The target was a DNA-binding helix-turn-helix protein from Weissella.

Target sequence: MQLGEKITKLRQKMRMNQGEFARLIHVHQSTVSRYERNHIRPDTDTLLILSSLAEVSIHEFLSNRGE

Starting antibody Fv, numbered sequentially along each chain: VH: DVQLKQSGPGLVQPSQSLSITCTVSGFSPTYYQDHWVRQSPGKGLEWLGVIYSRGTTYYNAAFISRLTISKDNSKSQVFFKMNSLQANDTGIYYCGRSDLLKDIPYWGQGTSVTVSS VL: DIQMTQTTSSLSASLGDRVTISCRASQDIYKVLNWYQQKPDGTVKLLIYYASRLQSGVPSRFSGSGSGTDYSLTISNLEQEDIATYFCQQRYGNQPTFGGGTKLEIK

This is the structural model for those sequences.
Amino acid sequence: MQLGEKITKLRQKMRMNQGEFARLIHVHQSTVSRYERNHIRPDTDTLLILSSLAEVSIHEFLSNRGE
Amino acid sequence: DVQLKQSGPGLVQPSQSLSITCTVSGFSPTYYQDHWVRQSPGKGLEWLGVIYSRGTTYYNAAFISRLTISKDNSKSQVFFKMNSLQANDTGIYYCGRSDLLKDIPYWGQGTSVTVSS
Amino acid sequence: DIQMTQTTSSLSASLGDRVTISCRASQDIYKVLNWYQQKPDGTVKLLIYYASRLQSGVPSRFSGSGSGTDYSLTISNLEQEDIATYFCQQRYGNQPTFGGGTKLEIK
């Protein structure tokens, strides 16, 4: 699963729209859209936040193995 | 500020179980992680495991067969139970709470555990 | 597992000195590296997270740097309260691991 798809699934599991999720992770809504479409990669501190919300290690969050 | 207060026995017989309760006060963030770390003379600081705010747990592979971490959100308590203690399990056991960005800014006072040989 | 190495186990310095404590990871940890201070009474607090970010309430004489496998903690203008053991810790891998610690003493 690509990183953008993991971010979309995380946000949807948390029952948030892109605007709400953007405020939670301290980015603009358009940035969340770009992350989810794999147009840009989050920096490492954003990946730390995302992996913490996903309840996995950052290593596991970045893994291409099954979810 | 978050405060973590630990309780549990200080002296344990070989093969017995260790139970420590970590009580968290100060605030209740929606997304957090409660980690357990020990310090021993032979191995320094060792991470033992974690429970996330939604209940997901992970354990150090060396301890997974004998360690259980659980919690009671209504009491703001995290529970640590380790079975089959031996002399090399002697050390200081800490709980700590992380937030989303910072690792473990808040640590409990530590529980000194001695396993008689 | 990712091994964290602090080759200096103890260090003596004078008040007002600038000291640097080194930490090396067995592989790239992408700056996911924290520094903790353990006082002689056993209390532990976070000093630095994400290699270089200062935790709230920590004096600015503490700083962190590094990338890849090599990281350091610097204490400028050393004070008596800085007597402690300093640990690095990575949280990039599946399991967090700590360095062996560097005990700082004031001579």

Every structure and binding outcome described here was predicted by computation rather than measured.

## Round 1

The first replacements were VL Tyr50Thr, Gln95Glu and Pro96Ala. Together they were predicted to enhance affinity, and the variant became the incumbent.

In CDR-L2, VL Tyr50 had rested against target Thr44, whereas the smaller threonine only grazed Thr44, Asp45 and Leu48 on that helix. VL positions 95 and 96 made no steady target contact before or after, and VH Tyr58 lost its packing against target Glu55. The contacts did not explain the gain.

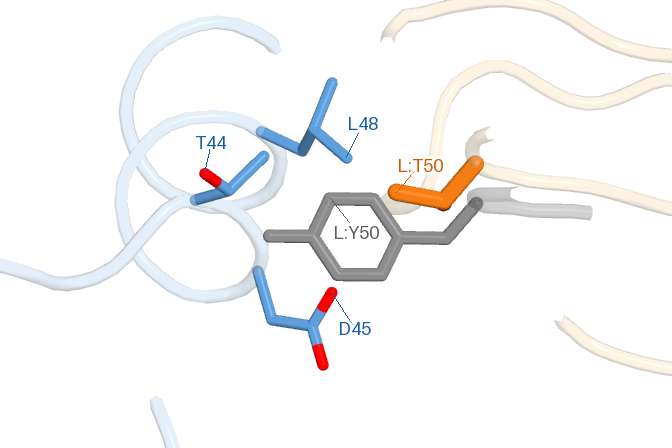
VL Tyr50Thr beside target Thr44, Asp45 and Leu48, with the old side chain gray, the new one orange and the target residues blue. Throughout, dashed lines are the polar contacts of just the one model drawn; the text counts only contacts that most of the models share.

## Round 2

After VH Thr56His and VL Tyr92Ile, the binder's predicted affinity was about equal to that of the incumbent, which stayed.

VH His56 kept packing and a hydrogen bond with target Glu55, but lacked threonine's backbone hydrogen bond. VL Ile92 preserved the packing on target Ile58 and the backbone pairing with His59, but no longer lay against the histidine. New contacts elsewhere, including a hydrogen bond from VL Thr50 to target Asp45, may have offset the losses.

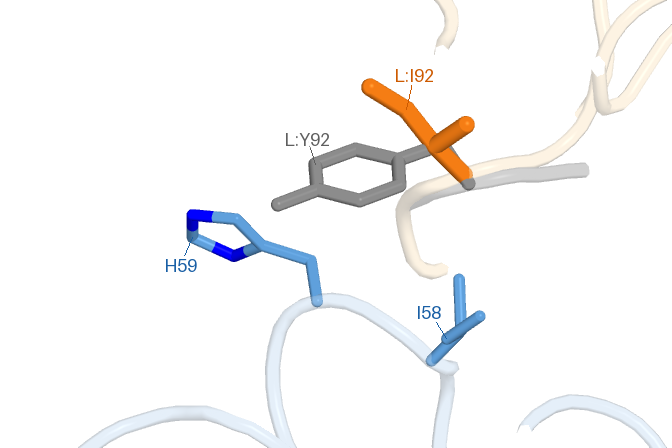
VL Tyr92Ile beside target Ile58 and His59.

## Round 3

VH Tyr52Trp and Asp99Asn came next. If tested, the variant was expected to come out behind the incumbent.

In CDR-H2, the larger tryptophan extended tyrosine's contact with target Glu55 to Ser52 and Val56. VH position 99 only brushed target Ser52, whether charged or neutral. The broader contact brought no predicted benefit, and the cause of the decline was unclear.

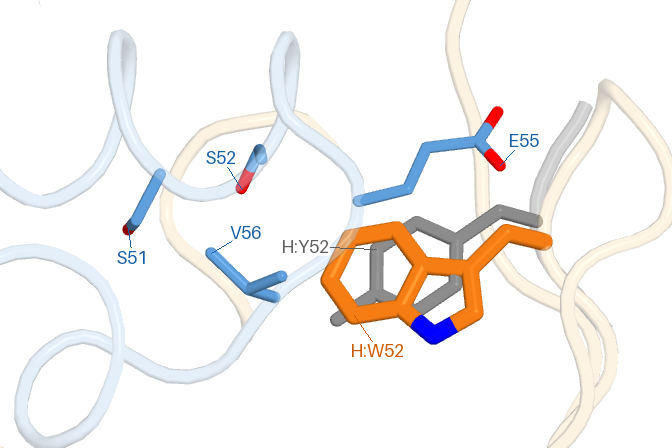
VH Tyr52Trp with target Ser51, Ser52, Glu55 and Val56.

## Round 4

For the modelled complex, VH Tyr58Phe with VL Tyr92Asp was a strongly affinity-reducing change.

Phenylalanine lacks tyrosine's hydroxyl, and VH position 58 lost its hydrogen bond to the backbone of target Glu55. VL Asp92 bonded to the backbone of target Ile58, but gave up the aromatic packing on Ile58 and His59 and the backbone pairing with His59. VH Gln33 and Arg54 also lost contacts, suggesting a disturbance beyond the replaced residues.

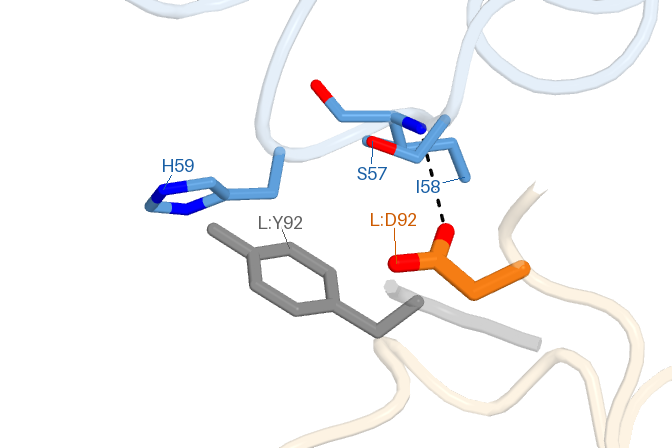
VL Tyr92Asp near target Ser57, Ile58 and His59.

## Round 5

After VH Tyr52Ser, VH Leu100Trp and VL Arg53Ile, the binder showed a large loss in predicted affinity relative to the incumbent.

The complex could not be modelled reliably, so only the old contacts offered clues. VH Tyr52 had lain against target Glu55, VH Leu100 against target Ile49, Ser52 and Leu53, and VL Arg53 had formed a salt bridge with target Asp45. Removing a ring, crowding a helix face and deleting a charge could each have contributed.

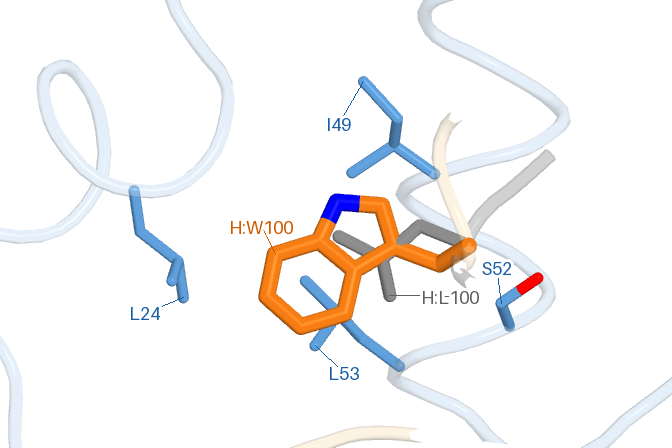
The site of VH Leu100Trp, with target Leu24, Ile49, Ser52 and Leu53.

## Round 6

A variant carrying VH Gln33Glu, Arg54His and Leu101Arg was expected to finish roughly level with the incumbent, and was not carried forward.

VH Glu33 retained the hydrogen bond to target Ser52. VH His54 lost arginine's salt bridge with target Glu55 and its bond to the Leu53 backbone, but hydrogen-bonded to Glu55, perhaps in partial compensation. VH Arg101 gave up leucine's hydrophobic contact with target Ile49 and hardly reached the helix.

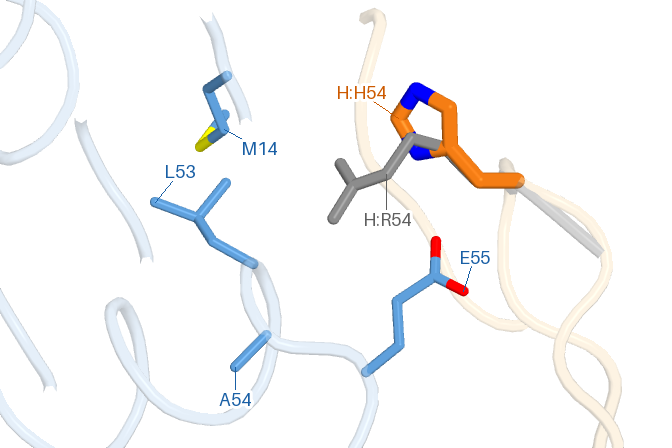
VH Arg54His with target Met14, Leu53, Ala54 and Glu55.

## Round 7

VH Lys102Tyr was paired with the reversion VL Thr50Tyr. The combination was computed to reduce affinity.

VH Lys102 had lain along target Leu48 and Ser51 and bonded to the Val56 backbone. Tyrosine added packing on target Ser52 and Ile58 and further backbone bonds, while VL Tyr50 regained target Thr44. However, VH Leu100 lost its backbone hydrogen bond to target Ser52, and VH Leu101 shifted from target Ile49 to Leu48. Accommodating the rings may have unsettled CDR-H3.

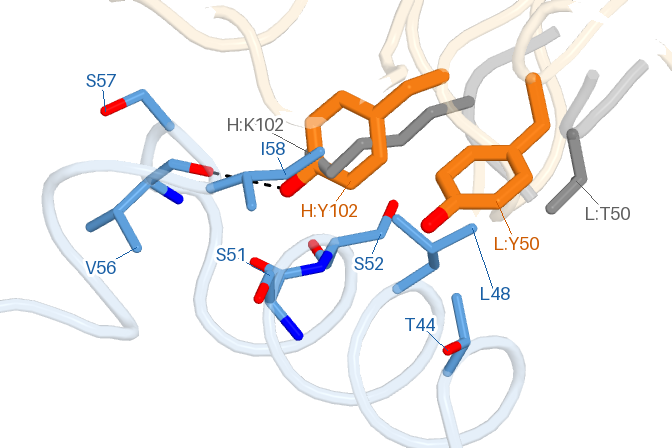
VH Lys102Tyr and VL Thr50Tyr with target Thr44, Leu48, Ser51, Ser52, Val56 and Ile58.

## Round 8

After VH Arg54Glu, Gly55Ser and Leu100Pro, predicted affinity fell far below the incumbent's.

VH Glu54 put a negative charge beside target Glu55, where arginine had made a salt bridge. Proline, which has no backbone NH, lost the hydrogen bond from VH position 100 to target Ser52, along with the packing on Leu53. VH position 55 stayed marginal. Charge repulsion and an altered CDR-H3 backbone were both plausible causes.

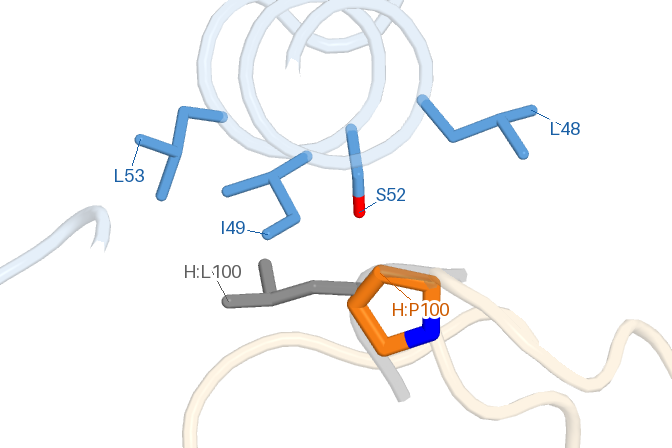
VH Leu100Pro against target Leu48, Ile49, Ser52 and Leu53.

## Round 9

The replacements were VH Tyr31Asp and Tyr58Leu. In a test, this pair would be expected to trail the incumbent by a wide margin.

In CDR-H1, VH Tyr31 had covered a hydrophobic patch formed by target Met14, Leu24 and Leu53. The short, charged aspartate reached only Leu53 and probably suited that surface poorly. VH Leu58 also lost the bond to the target Glu55 backbone, as phenylalanine had in round 4.

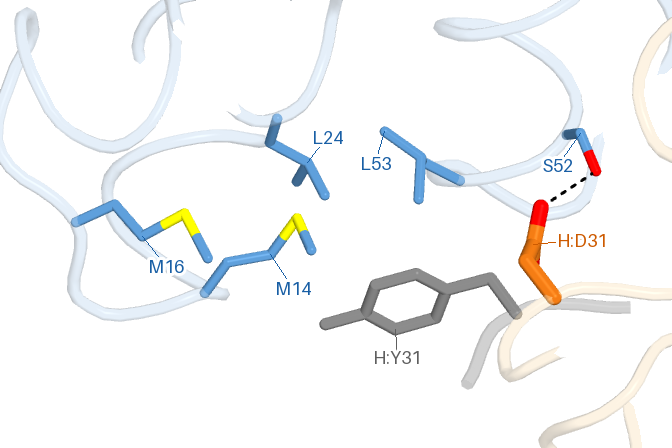
VH Tyr31Asp with target Met14, Met16, Leu24, Ser52 and Leu53.

## Round 10

Taken together, VH Tyr31Ile, Thr56Arg and Leu100Ile were predicted to be affinity-reducing.

VH Ile31 touched target Ser52 and Leu53 but missed Met14 and Leu24, and VH Ile100 lost target Leu53. VH Arg56 traded threonine's close hold on target Glu55 for a bond to its backbone, packing on Val56 and a salt bridge with Glu60. The new charge pair apparently did not make up for the thinner hydrophobic coverage.

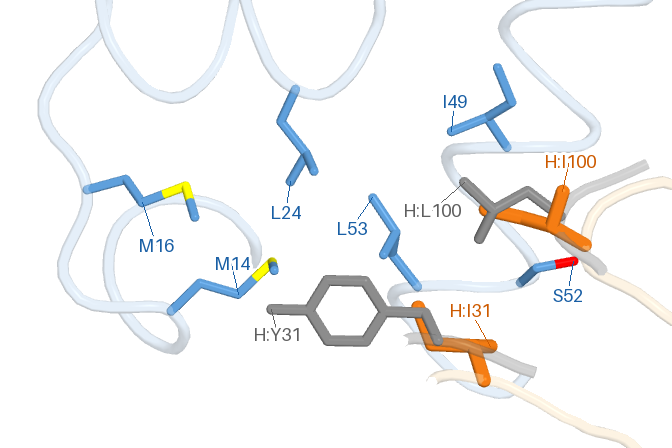
VH Leu100Ile and Tyr31Ile with target Met14, Leu24, Ile49, Ser52 and Leu53.

## Round 11

After VH Lys102Tyr, VL Arg91Tyr and VL Gly93Thr, the binder was predicted to lose affinity relative to the incumbent.

VH Tyr102 again added hydrogen bonds around target Ser51 and Ser52. Two previously marginal CDR-L3 positions engaged, VL Tyr91 with target Leu48 and VL Thr93 with target His59, while VL Val32 lost target Ile58. These mostly added contacts did not account for the decline, although VH Tyr102 had now appeared in two setbacks.

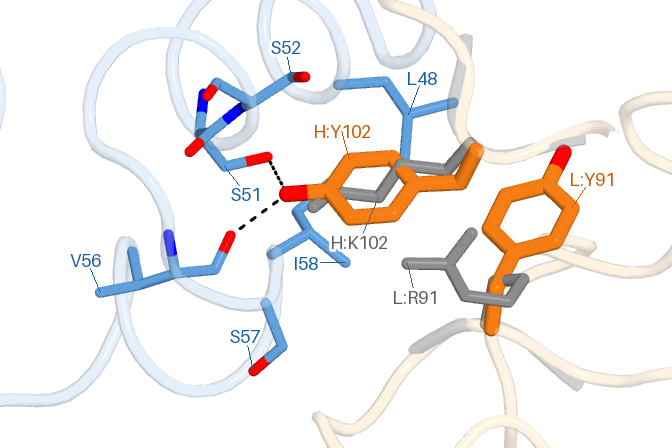
VH Lys102Tyr and VL Arg91Tyr with target Leu48, Ser51, Ser52, Val56 and Ile58.

## Round 12

VH Ser53Phe was combined with VL Gly93Gln. This variant was expected to come out ahead of the incumbent, and took its place.

Where glycine had only skimmed target Ser57, VL Gln93 was long enough to lie against target His59. VH position 53 remained barely in reach of target Glu55. Elsewhere, VL Asn94 gained packing on target Ser57 and VH Leu101 on target Leu48, while VH Lys102 let go of target Leu48, Ser51 and Val56. The glutamine offered the more visible explanation, but an indirect effect of the phenylalanine could not be excluded.

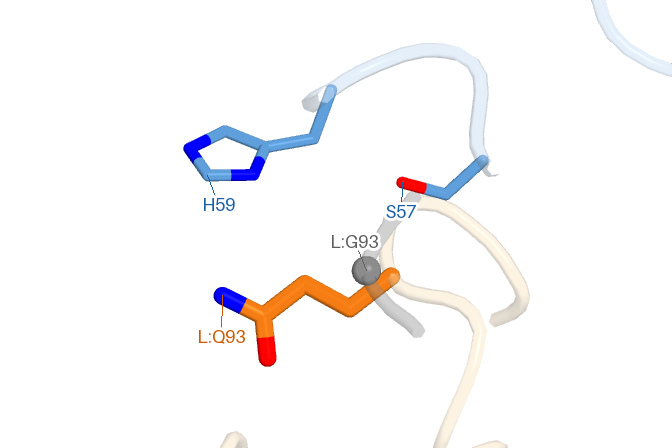
VL Gly93Gln beside target Ser57 and His59.

## Round 13

On the new incumbent, VH Tyr52Ile, VH Phe53Val and VL Thr50Ala were computed to reduce affinity sharply.

No dependable binding arrangement emerged. Of the old residues, only VH Tyr52 had made substantial contact, against target Glu55. Its ring had also been removed in round 5, with a similarly uncertain complex. That hinted at a role in seating CDR-H2, although other replacements accompanied it both times.

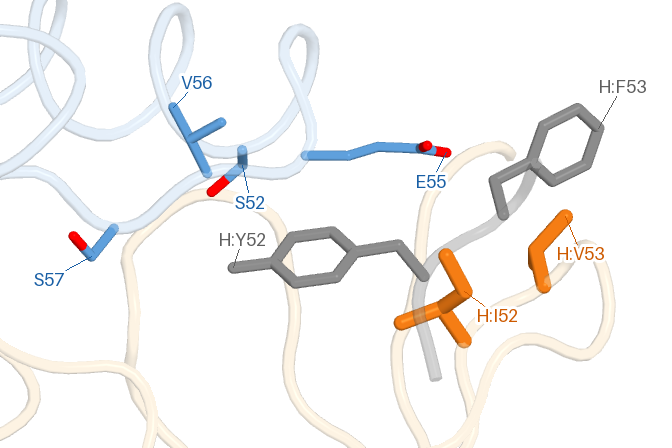
The sites of VH Tyr52Ile and Phe53Val, with target Ser52, Glu55, Val56 and Ser57.

## Round 14

After VH Leu100Ile and VL Tyr92Leu, the binder showed a steep loss in modelled affinity.

VH Ile100 kept target Ile49, Leu53 and the hydrogen bond to Ser52, while exchanging packing on Ser52 for Leu24. VL Leu92 retained tyrosine's contacts. The clearer losses lay nearby: VH Leu101 and VL Val32 both left target Leu48, and VL Gln93 left target His59. Side-chain shape seemed to matter for positioning the neighbours, even with hydrophobic character preserved.

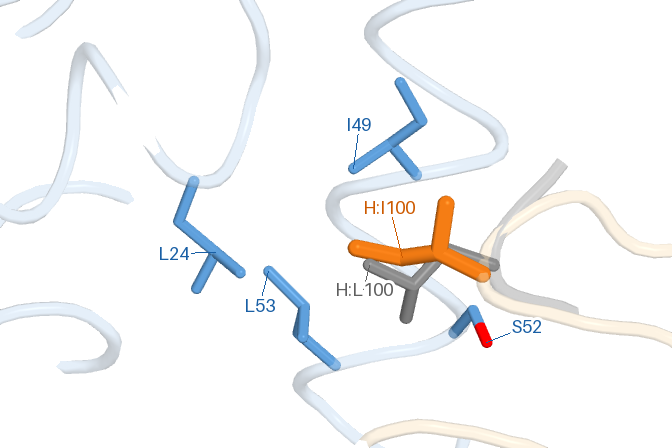
VH Leu100Ile among target Leu24, Ile49, Ser52 and Leu53.

## Round 15

VH Thr56Tyr and Leu100Arg followed. If tested, they were expected to leave the binder far behind the incumbent.

The bulky VH Tyr56 lost threonine's hydrogen bonds and packing with target Glu55. VH Arg100 still lay across target Ile49, Ser52 and Leu53 and reached the Leu24 backbone, but lost the hydrogen bond to Ser52. Placing its charge on a largely hydrophobic surface probably carried a further cost.

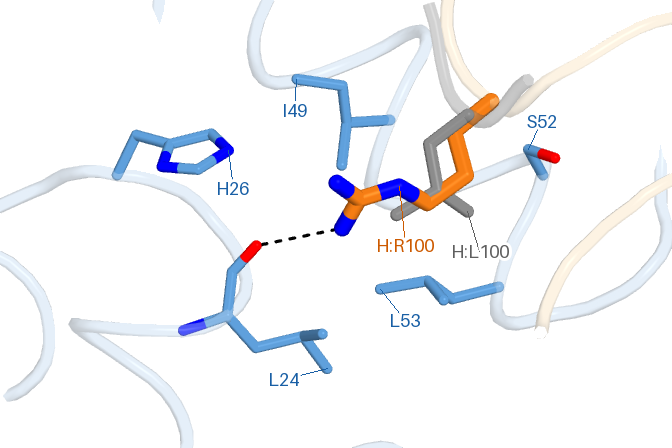
VH Leu100Arg with target Leu24, His26, Ile49, Ser52 and Leu53.

## Round 16

For the predicted complex, the set of VH Arg54Tyr, VH Leu101Phe and VL Arg53Lys was affinity-reducing.

VH Tyr54 removed a positive charge near target Lys13, but also the salt bridge with Glu55 and the bond to the Leu53 backbone. Unlike histidine in round 6, it gained no side-chain hydrogen bond in return. VH Phe101 kept leucine's contacts with target Asp45, Leu48 and Ile49, and VL Lys53 kept the salt bridge to target Asp45, leaving VH position 54 the likeliest, though unproven, cause.

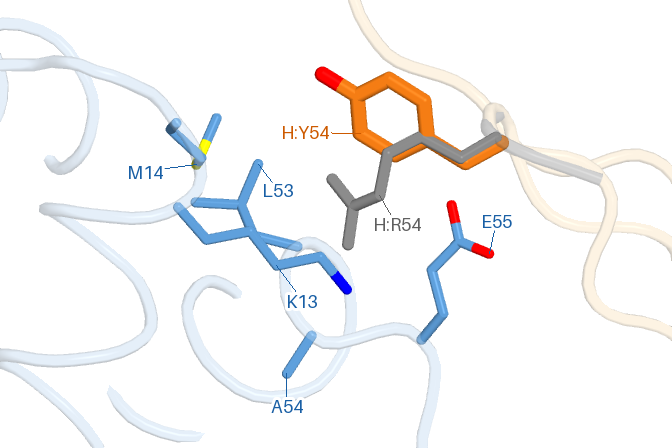
VH Arg54Tyr with target Lys13, Met14, Leu53, Ala54 and Glu55.

## Round 17

After VH Tyr31Phe, Leu100Phe and Leu101Tyr, computed affinity was much lower than the incumbent's.

VH Phe31 covered the same patch as tyrosine. VH Phe100 kept its backbone hydrogen bond but packed only against target Ile49, and VH Tyr101 lost target Leu48. Although VH Lys102 recovered its earlier contacts, adjacent aromatic rings appeared to fit this helix less well than the two leucines.

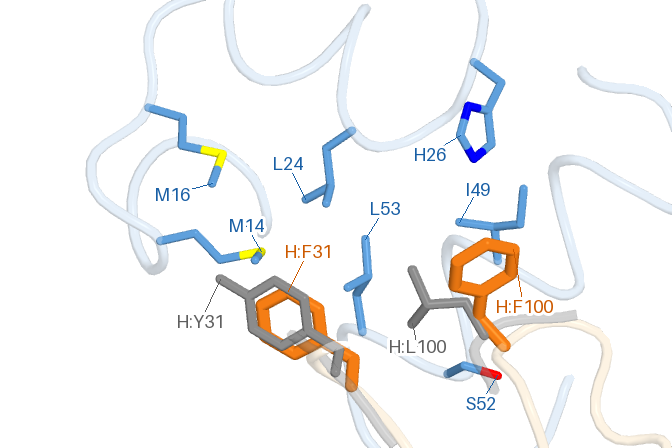
VH Leu100Phe and Tyr31Phe with target Met14, Leu24, Ile49, Ser52 and Leu53.

## Round 18

The reversion VH Phe53Ser came with VL Arg91Ala and Gln93Ser. The variant was expected to finish behind the incumbent.

The shorter VL Ser93 no longer lay against target His59, while VH position 53 and VL position 91 stayed peripheral. VH Lys102 returned to the target helix. This resembled a reversal of round 12, but both positions from that round changed again, so their contributions remained entangled.

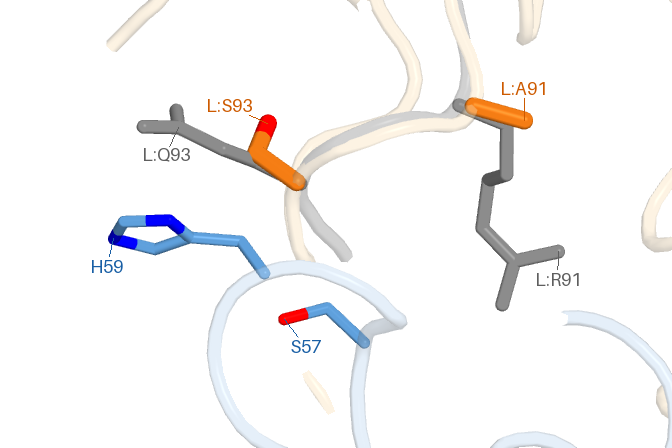
VL Gln93Ser and Arg91Ala near target Ser57 and His59.

## What the predictions favored

The best design was the round 12 incumbent, with predicted binding far better than at the start. It carried VH Ser53Phe and VL Tyr50Thr, Gly93Gln, Gln95Glu and Pro96Ala.

Final sequence: VH: DVQLKQSGPGLVQPSQSLSITCTVSGFSPTYYQDHWVRQSPGKGLEWLGVIYFRGTTYYNAAFISRLTISKDNSKSQVFFKMNSLQANDTGIYYCGRSDLLKDIPYWGQGTSVTVSS VL: DIQMTQTTSSLSASLGDRVTISCRASQDIYKVLNWYQQKPDGTVKLLIYTASRLQSGVPSRFSGSGSGTDYSLTISNLEQEDIATYFCQQRYQNEATFGGGTKLEIK

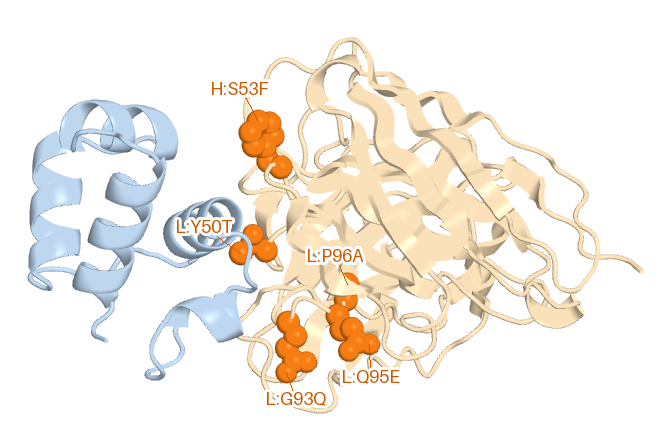
The final complex, with the target pale blue, the binder pale orange and the side chains that differ from the start as orange spheres.

Because replacements always came in groups, the preferences at single positions remained inferences. On the target's helices, the predictions favored hydrophobic side chains of matching shape: an aromatic ring at VH 31 over target Met14, Leu24 and Leu53, and leucines at VH 100 and 101 along target Leu48, Ile49, Ser52 and Leu53. Every variant that replaced VH Leu100 fared worse. Nearby, a positive charge at VL 53 paired with target Asp45, with threonine preferred at VL 50.

Around target Glu55, they favored a polar network from VH Arg54, Thr56 and Tyr58, backed by the ring of VH Tyr52. Histidine appeared tolerable at VH 54 or 56, as did glutamate for VH Gln33, the hydrogen-bond partner of target Ser52. At target Ile58 and His59, they favored VL Tyr92 with glutamine beside it at VL 93.

The predictions argued against acidic residues at VH 31, VH 54 or VL 92, against losing the ring at VH 52 or the hydroxyl at VH 58, and against adding aromatic bulk at VH 100 to 102, even where it made more contacts.